A binder for this site on a phospholipase/carboxylesterase/thioesterase domain-containing protein must cover exposed aromatic, proline and leucine side chains that lie among polar and acidic groups. The problem is to shield the nonpolar surface from water without leaving buried polar atoms unpaired. All structures here, and all judgments of whether an edit strengthens, weakens or preserves binding, come from computation rather than measurement.

Target sequence: MRIDDDAVLWSASPADRAGRPLLVLLHGYNSHEGDLFGLSPYLPLQPAIASLRAPIPTGYGHAWFPLPEQLDDELSTEDAEAATTAVIEWLDRVAPDAASVGLLGFSQGGAMAIELLRRAPERFAFAVSLAGFSLPGERAGDERMSELAPPVFWGRGTADEVIPAEAVRHTQAWLPRHAEVDQRVYEGLGHSVSERELADVTAFLAARYAA

Starting minibinder: MSFREVDAIEVNGKRVSFEQSLEDPNIYRVRLEEDGKTAYLIFSLKLDRAIKVKSSNQEVTQAYYEFYERLTA

Folding the sequences together gives this model.
Amino acid sequence: MRIDDDAVLWSASPADRAGRPLLVLLHGYNSHEGDLFGLSPYLPLQPAIASLRAPIPTGYGHAWFPLPEQLDDELSTEDAEAATTAVIEWLDRVAPDAASVGLLGFSQGGAMAIELLRRAPERFAFAVSLAGFSLPGERAGDERMSELAPPVFWGRGTADEVIPAEAVRHTQAWLPRHAEVDQRVYEGLGHSVSERELADVTAFLAARYAA
Amino acid sequence: MSFREVDAIEVNGKRVSFEQSLEDPNIYRVRLEEDGKTAYLIFSLKLDRAIKVKSSNQEVTQAYYEFYERLTA
């Protein structure tokens, strides 16, 4: 499982991104690298932005890991490990000198953002998880993540019918024990990103890049 | 608000226009017309970000970053 270097959409040329912070965008299930990239002009310009294509082909797009029919800690752990390894190996190949690495993901990509923090808590400065969730089970990096308490923006909608209530409950209990969570709940929002949430995300990111 | 074209580039074989506002020189529009449809974004140099995106489009977004780089180089 490998990130396709040629599919990555960049906000900056190789020369222009050297030594800058990096913000990695992680799209949702059955989507593509252009989805969140299309919203990136609303975000701060301090980081170079890289929007990755998830490595598993689906019918109309790509995925980070398969959709489980039922929750299975063992299966989710293996799939999460494969997906996070692919992203970390990509970072080592293409951005070894980034000043910092931040994460922004939607849905399954929001779960990936959290899994990356769990996998390598010292590699990532923060995460934005939009309609995302933490996966069940323990990771070797969870204790270190709790010690570092990285900032995490977690946004969800009250009308979201895609993310199961059990995943929301797990994330509500788990995330505050491992991160400095900025949780936002958007009344009436479905499985999407509203203009209000995007403004809140932009403010969260601006605070991360304040110099 | 009125715009005039000040540059253009080709992205994935499509011509994307870079336009400057006639009323406010800090306001720019990045625009693509394709098959009778228009995709564009408007950004502000004062805010250093887009203030409006119509019909999110990969070529417009890529052109935005290229034009921004040229403008601030």
């Amino acid at each position: 499982m490998r990130i396709d270097d040629d599919a990555v959409l960049w906000s900056a040329s190789p020369a222009d991104r050297a030594g800058r912070p990096l913000l990695v965008l992680l799209h949702g299930y059955n989507s593509h690298e252009g989805d969140l990239f299309g919203l990136s002009p609303y975000l701060p310009l301090q980081p170079a932005i890289a929007s990755l294509r998830a490595p598993i082909p689906t019918g109309y797009g790509h995925a980070w890991f398969p959709l489980p029919e039922q929750l299975d800690d063992e299966l989710s752990t293996e799939d999460a490990e494969a997906a996070t390894t692919a992203v970390i190996e990509w970072l080592d190949r293409v951005a070894p000198d980034a000043a910092s690495v931040g994460l922004l993901g939607f849905s399954q990509g929001g779960a990936m953002a959290i899994e990356l923090l769990r996998r390598a808590p010292e590699r990532f400065a923060f995460a934005v998880s939009l309609a995302g969730f933490s996966l069940p089970g323990e990771r070797a990096g969870d204790e270190r993540m709790s010690e570092l308490a990285p900032p995490v923006f977690w946004g969800r909608g009250t009308a979201d019918e895609v993310i199961p209530a059990e995943a929301v409950r797990h994330t509500q209990a788990w995330l505050p024990r491992h991160a400095e969570v900025d949780q936002r709940v958007y009344e009436g929002l479905g499985h999407s990103v509203s203009e209000r949430e995007l403004a809140d995300v932009t403010a969260f990111l601006a605070a991360r890049y304040a110099a | 608000m009125s715009f005039r074209e000040v540059d253009a580039i080709e992205v994935n074989g499509k011509r994307v226009s870079f336009e400057q506002s006639l009323e406010d020189p800090n306001i720019y529009r990045v625009r693509l017309e394709e098959d009778g449809k228009t995709a564009y974004l408007i950004f502000s140099l004062k805010l250093d970000r887009a203030i409006k995106v119509k019909s999110s489009n990969q070529e417009v977004t890529q052109a935005y970053y290229e034009f921004y780089e040229r403008l601030t180089a």

Each mutant is made from, and compared with, the best design so far, called the template.

## Mutant 1: positions 48, 51, 61 and 65

The binder receives D48→E and I51→Y in strand 5, and T61→V and Y65→Q in its helix. D48 and I51 only graze target L45 and Y42, respectively, while T61 rests on target F37 and P41. Y65 contacts target S11, F37, S40 and L45 and forms hydrogen bonds to S40.

The combination is predicted to impair binding severely, and no reliable pose emerges. Loss of the well-connected tyrosine ring is a plausible cause, but the edits cannot be separated.

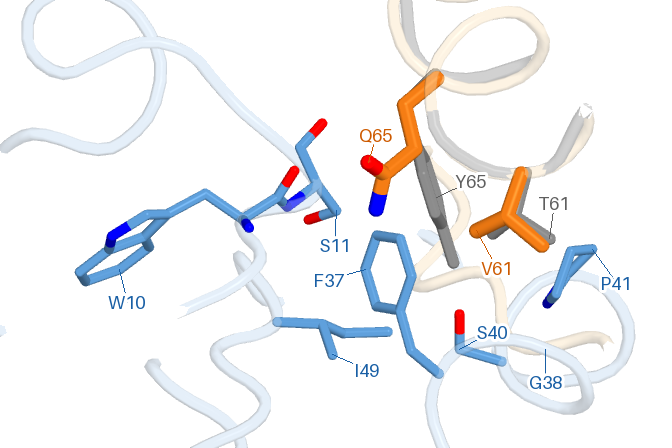
Y65→Q and T61→V are laid onto the template's pose near target F37, S40 and P41, with old side chains gray, new ones orange and target residues blue. In every panel, a dashed line is a polar contact in that particular model; the text counts only contacts that most of the models share.

## Mutant 2: position 56

S56→K replaces a binder loop serine that just brushes target G38. This edit is predicted to improve binding greatly, and the mutant becomes the template. The lysine lies against target D35, G38 and L39 and forms a salt bridge with D35. Its length probably serves twice, supplying methylene groups for packing and carrying a positive charge to the carboxylate.

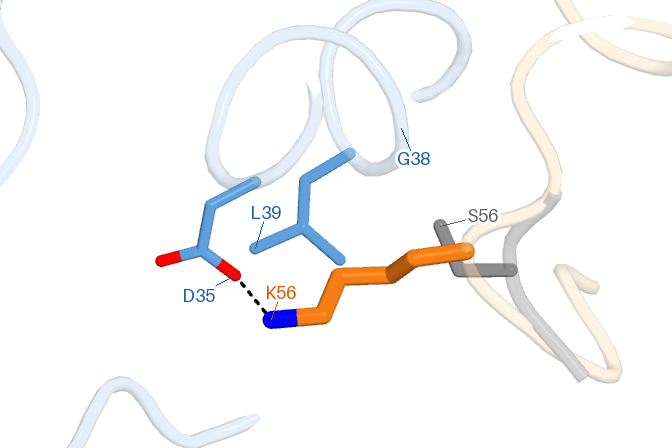
S56→K is shown with target D35, G38 and L39.

## Mutant 3: positions 48, 52, 53 and 69

This mutant combines D48→W, K52→I, V53→Y and E69→N. In the template, D48 grazes target L45, K52 forms a salt bridge with target E195, V53 meets target Y42 through packing and a backbone hydrogen bond, and E69 sits near the like charge of target D16.

Together they are predicted to impair binding greatly. W48 and N69 gain hydrogen bonds to the target backbone at L45 and S11, and Y53 reaches target P41. However, the salt bridges of both K52 and the unedited K56 disappear, which may outweigh those gains.

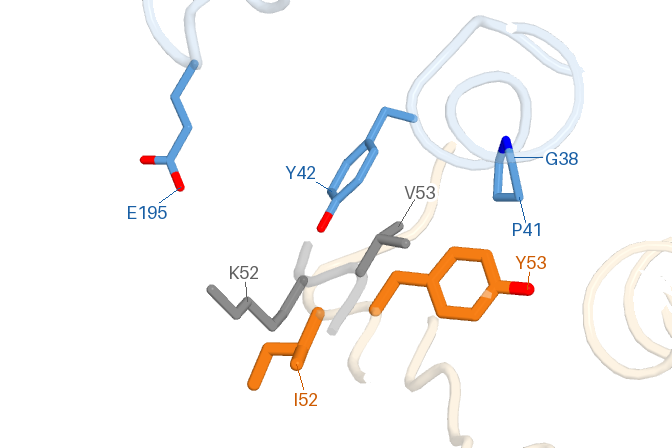
V53→Y and K52→I are shown with target P41, Y42 and E195.

## Mutant 4: position 49

R49→V shortens a strand 5 residue that leans on target Y42. The prediction is that this alone impairs binding severely. Valine still touches Y42, but the binder's pose shifts. Arginine's long chain and flat guanidinium group may hold an orientation that a short, branched side chain cannot.

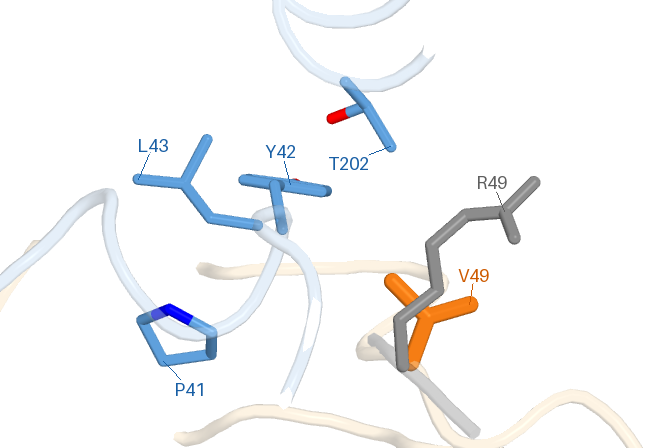
R49→V is shown with target P41, Y42, L43 and T202.

## Mutant 5: positions 53 and 69

V53→I enlarges the valine on target Y42, and E69→K reverses the helix charge beside target D16. The pair is predicted to improve binding and is carried forward. I53 keeps the backbone hydrogen bond and extends its packing to target L39 and P41, while K69 forms a salt bridge with D16. Fuller nonpolar contact, relief of charge repulsion, or both could account for the gain.

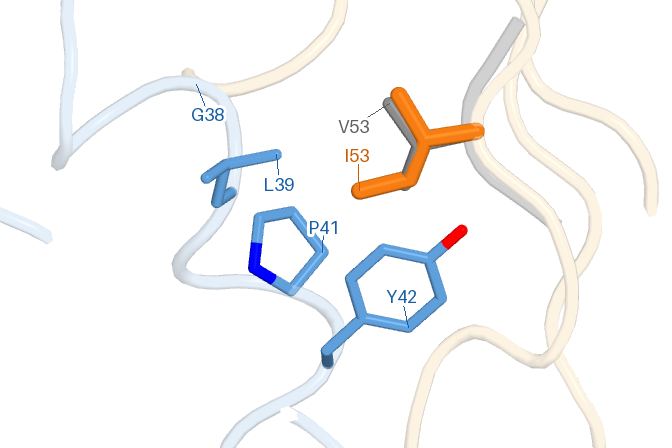
V53→I is shown with target L39, P41 and Y42.

## Mutant 6: position 48

D48→G removes a side chain from a residue at the fringe of target L43 and L45. Predicted binding is essentially unchanged, so the template stays. Glycine retains a glancing contact with L45, and the aspartate appears to contribute little.

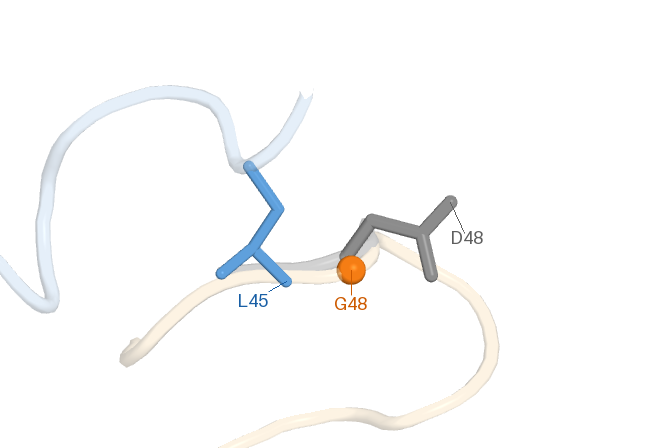
D48→G is shown with target L45.

## Mutant 7: positions 49, 53, 56 and 64

R49→K and Y64→F accompany the reversions I53→V and K56→S. R49 rests on target Y42 and T202, and helix residue Y64 on target P41 and L45. I53 covers target L39, P41 and Y42, and K56 pairs with target D35.

The set is predicted to impair binding substantially. F64 preserves the tyrosine's contacts, but K49 and S56 scarcely reach the target, and V53 holds only Y42. Undoing the lysine edit of mutant 2 probably contributes, and lysine seems a poor mimic of R49 despite sharing its charge.

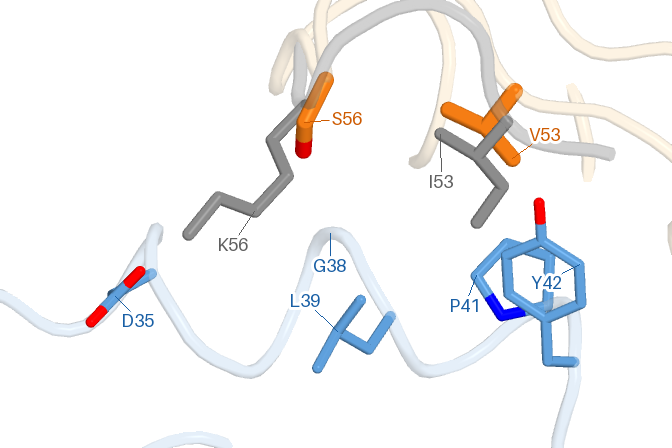
I53→V and K56→S are shown with target D35, L39, P41 and Y42.

## Mutant 8: positions 49 and 53

R49→I and I53→L alter two strand 5 residues that share target Y42, with R49 also touching target T202 and I53 target L39 and P41. Binding is predicted to be severely impaired. The mutant cannot be placed with confidence, so its contacts are unknown. The result agrees with the sensitivity of R49 in mutant 4, although leucine may add to the loss.

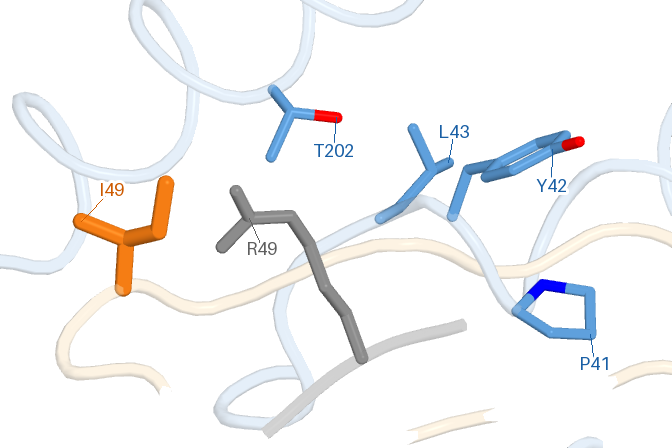
R49→I is laid onto the template's pose near target Y42 and T202.

## Mutant 9: position 26

N26→D adds a negative charge to a binder loop residue with no lasting target contact. It is predicted to leave binding about the same, and the template is retained. The aspartate likewise finds no steady partner, which probably explains the indifference.

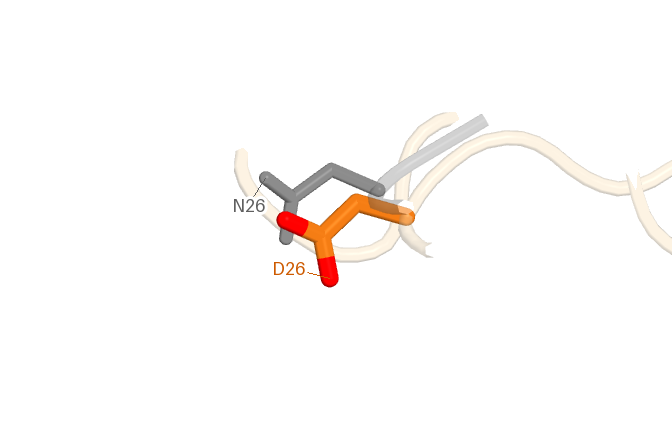
N26→D is shown with no target residue near enough to draw.

## Mutant 10: position 50

A50→L enlarges a strand 5 alanine that sits against target P41 and Y42 and shares a backbone-to-backbone hydrogen bond with P41. The edit is predicted to impair binding greatly. Leucine touches both residues, but the hydrogen bond is lost and binder R49 leaves target Y42. The extra bulk likely holds the two backbones apart.

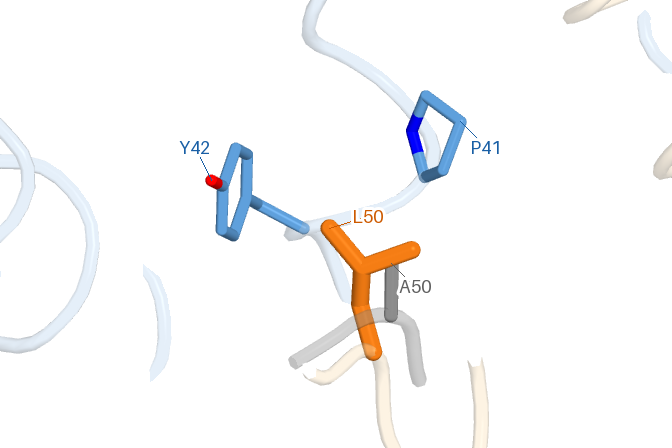
A50→L is shown with target P41 and Y42.

## Mutant 11: positions 18, 26, 48 and 58

F18→L, N26→D, D48→G and Q58→V are made together. F18, in strand 2, and N26 have no persistent target contact, D48 skims target L43 and L45, and helix residue Q58 lies on target L9.

This set is predicted to improve binding, and all four edits enter the template. V58 stays on target L9, the other three gain no contacts, and binder K56 adds packing against target D35. Valine is a reasonable match for a leucine, and the edits at 26 and 48 are neutral alone, but no mutant isolates the source of the gain.

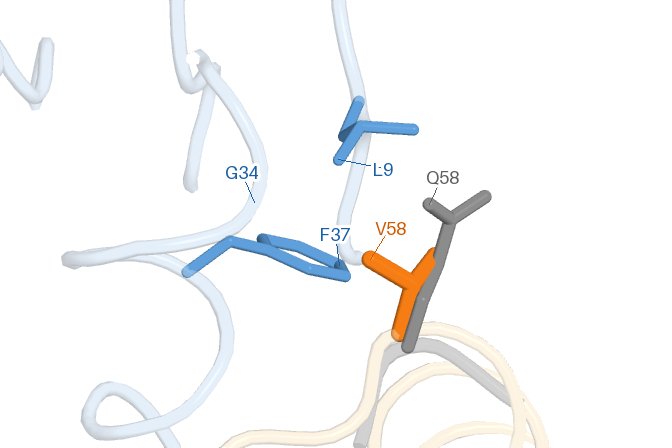
Q58→V is shown with target L9, G34 and F37.

## Mutant 12: position 65

Y65→H changes the ring that spans target S11, F37 and L45 and hydrogen-bonds to the side chain and backbone of target S40. The substitution is predicted to impair binding. Histidine keeps S11 and the bond to the S40 side chain but loses F37, L45 and the backbone bond, suggesting that it is too small and polar for this patch. Binder I53 also leaves target L39, and binder E66 approaches the like-charged target D16.

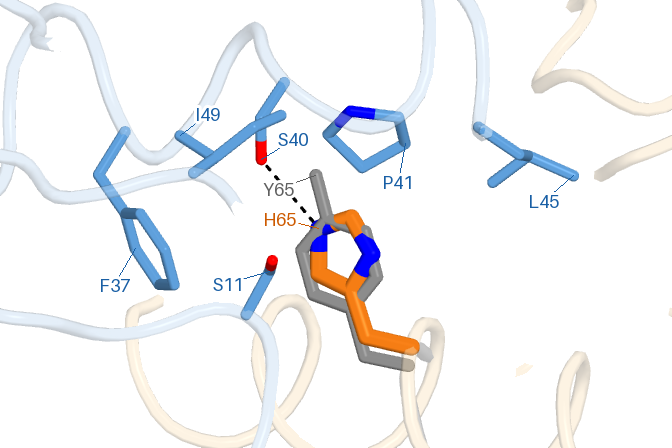
Y65→H is shown with target S11, F37, S40 and L45.

## Mutant 13: position 68

Y68→M replaces a helix tyrosine resting on target L45. Little change in binding is predicted, and the edit is not adopted. Methionine covers the same leucine, so this contact seems not to require an aromatic ring.

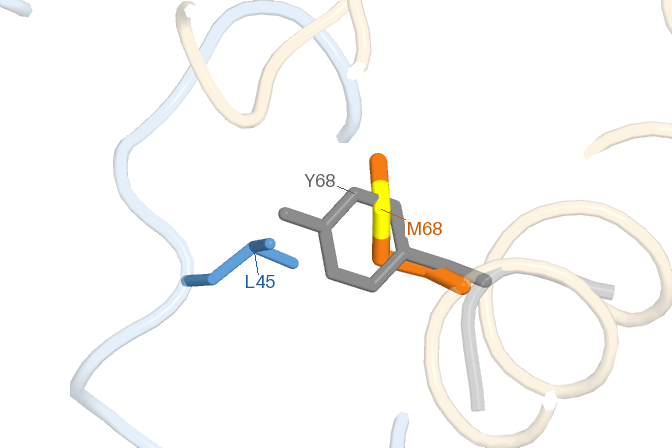
Y68→M is shown with target L45.

## Mutant 14: positions 50, 53, 56 and 69

A50→K and I53→R put charges where the binder covers target P41 and Y42. K56→H and K69→E replace the lysines paired with target D35 and D16.

These edits are predicted to impair binding severely. Both salt bridges vanish, K50 lacks the backbone bond to P41, R53 retains only Y42, and E69 again faces a like charge. Any of these changes could contribute.

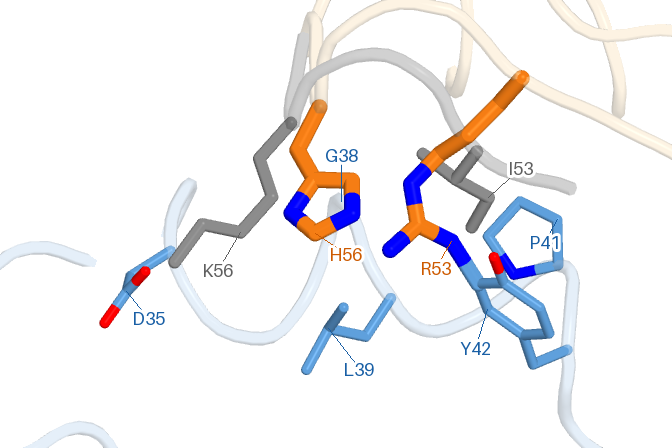
I53→R and K56→H are shown with target D35, L39, P41 and Y42.

## Mutant 15: positions 68 and 69

Y68→F removes the hydroxyl from the ring on target L45, and K69→I removes the charge paired with target D16. Binding is predicted to hold roughly steady, and the template stands. F68 still meets L45, whereas I69 hardly reaches D16. The salt bridge thus looks dispensable, and any benefit of E69→K may come mainly from removing the acid.

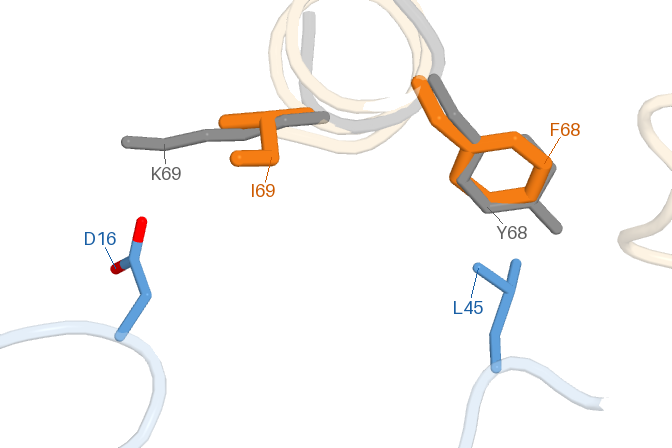
Y68→F and K69→I are shown with target D16 and L45.

## Mutant 16: position 62

Q62→I exchanges a helix glutamine lying against target F37 for a nonpolar residue. With predicted binding about level, the edit is left out. Isoleucine makes the same contact, so glutamine's methylene groups may already supply enough packing.

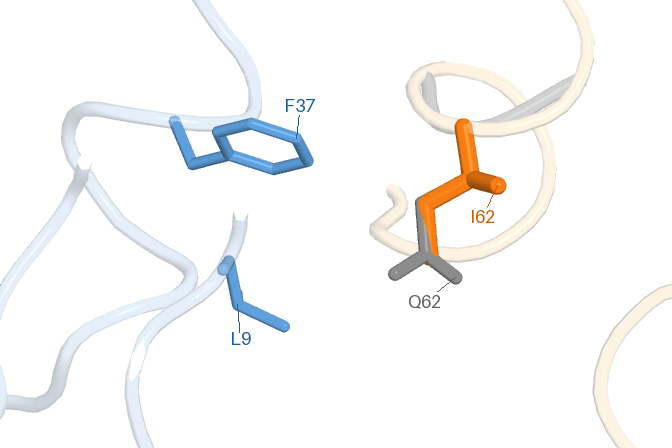
Q62→I is shown with target L9 and F37.

## Mutant 17: positions 61 and 62

T61→V joins Q62→I, altering two residues on target F37, of which T61 also touches target P41. The pair is predicted to preserve binding, and the template is unchanged. Both positions keep their contacts, and V61 adds target G38. Valine is close to threonine in shape, which suggests that the hydroxyl is unnecessary and that this edit is an unlikely cause of the loss in mutant 1.

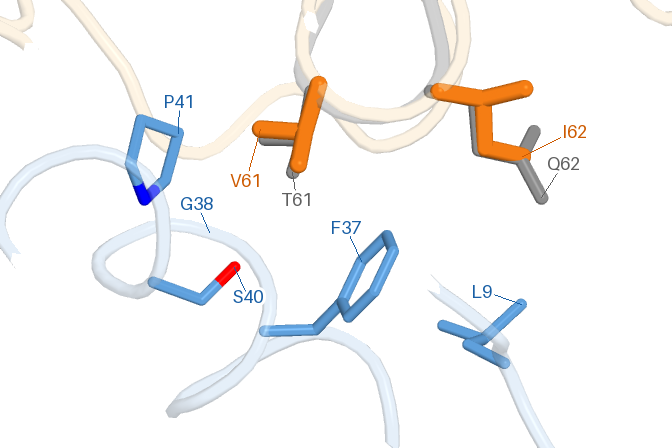
T61→V and Q62→I are shown with target F37, G38 and P41.

## Mutant 18: positions 49 and 61

R49→Y replaces the arginine on target Y42 and T202, and T61→Y the threonine on target F37 and P41. The two are predicted to impair binding greatly. Both tyrosines keep those partners, and Y61 adds a hydrogen bond to the backbone of target G38. Yet binder A50, I53 and K56 lose packing against target Y42, L39 and D35, respectively, so one or both rings may prop the interface open.

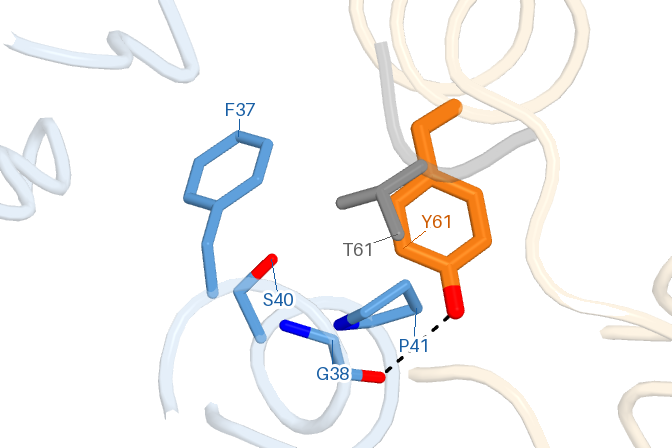
T61→Y is shown with target F37, G38, S40 and P41.

## The best design and the target's preferences

Mutant 11 is the best overall. It carries F18→L, N26→D, D48→G, V53→I, S56→K, Q58→V and E69→K, and is predicted to bind far better than the starting design, with a confidently modelled interface.

Final sequence: MSFREVDAIEVNGKRVSLEQSLEDPDIYRVRLEEDGKTAYLIFSLKLGRAIKIKSKNVEVTQAYYEFYKRLTA

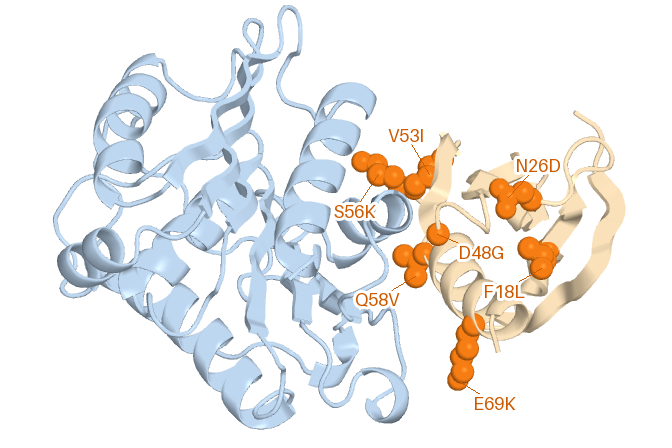
The final complex shows the target in pale blue, the binder in pale orange and the side chains that differ from the start as orange spheres.

The predictions favor a binder whose strand 5 fits closely against target P41 and Y42. That means arginine at 49, a small alanine at 50 that permits the backbone hydrogen bond, and probably isoleucine at 53. Lysine at 56, reaching target D35, gives the clearest single gain. In the helix, the predictions favor tyrosine at 65 to span target S11, F37, S40 and L45, a compact threonine or valine at 61, and possibly valine at 58.

Binder positions 62 and 68 accept the nonpolar alternatives tried, and 69 appears to tolerate lysine or isoleucine. The changes to avoid are bulk at 50, replacement of R49, K56 or Y65, and probably an acid facing target D16. Added contacts seem to offer little when they displace those already holding the strand and loop against the target.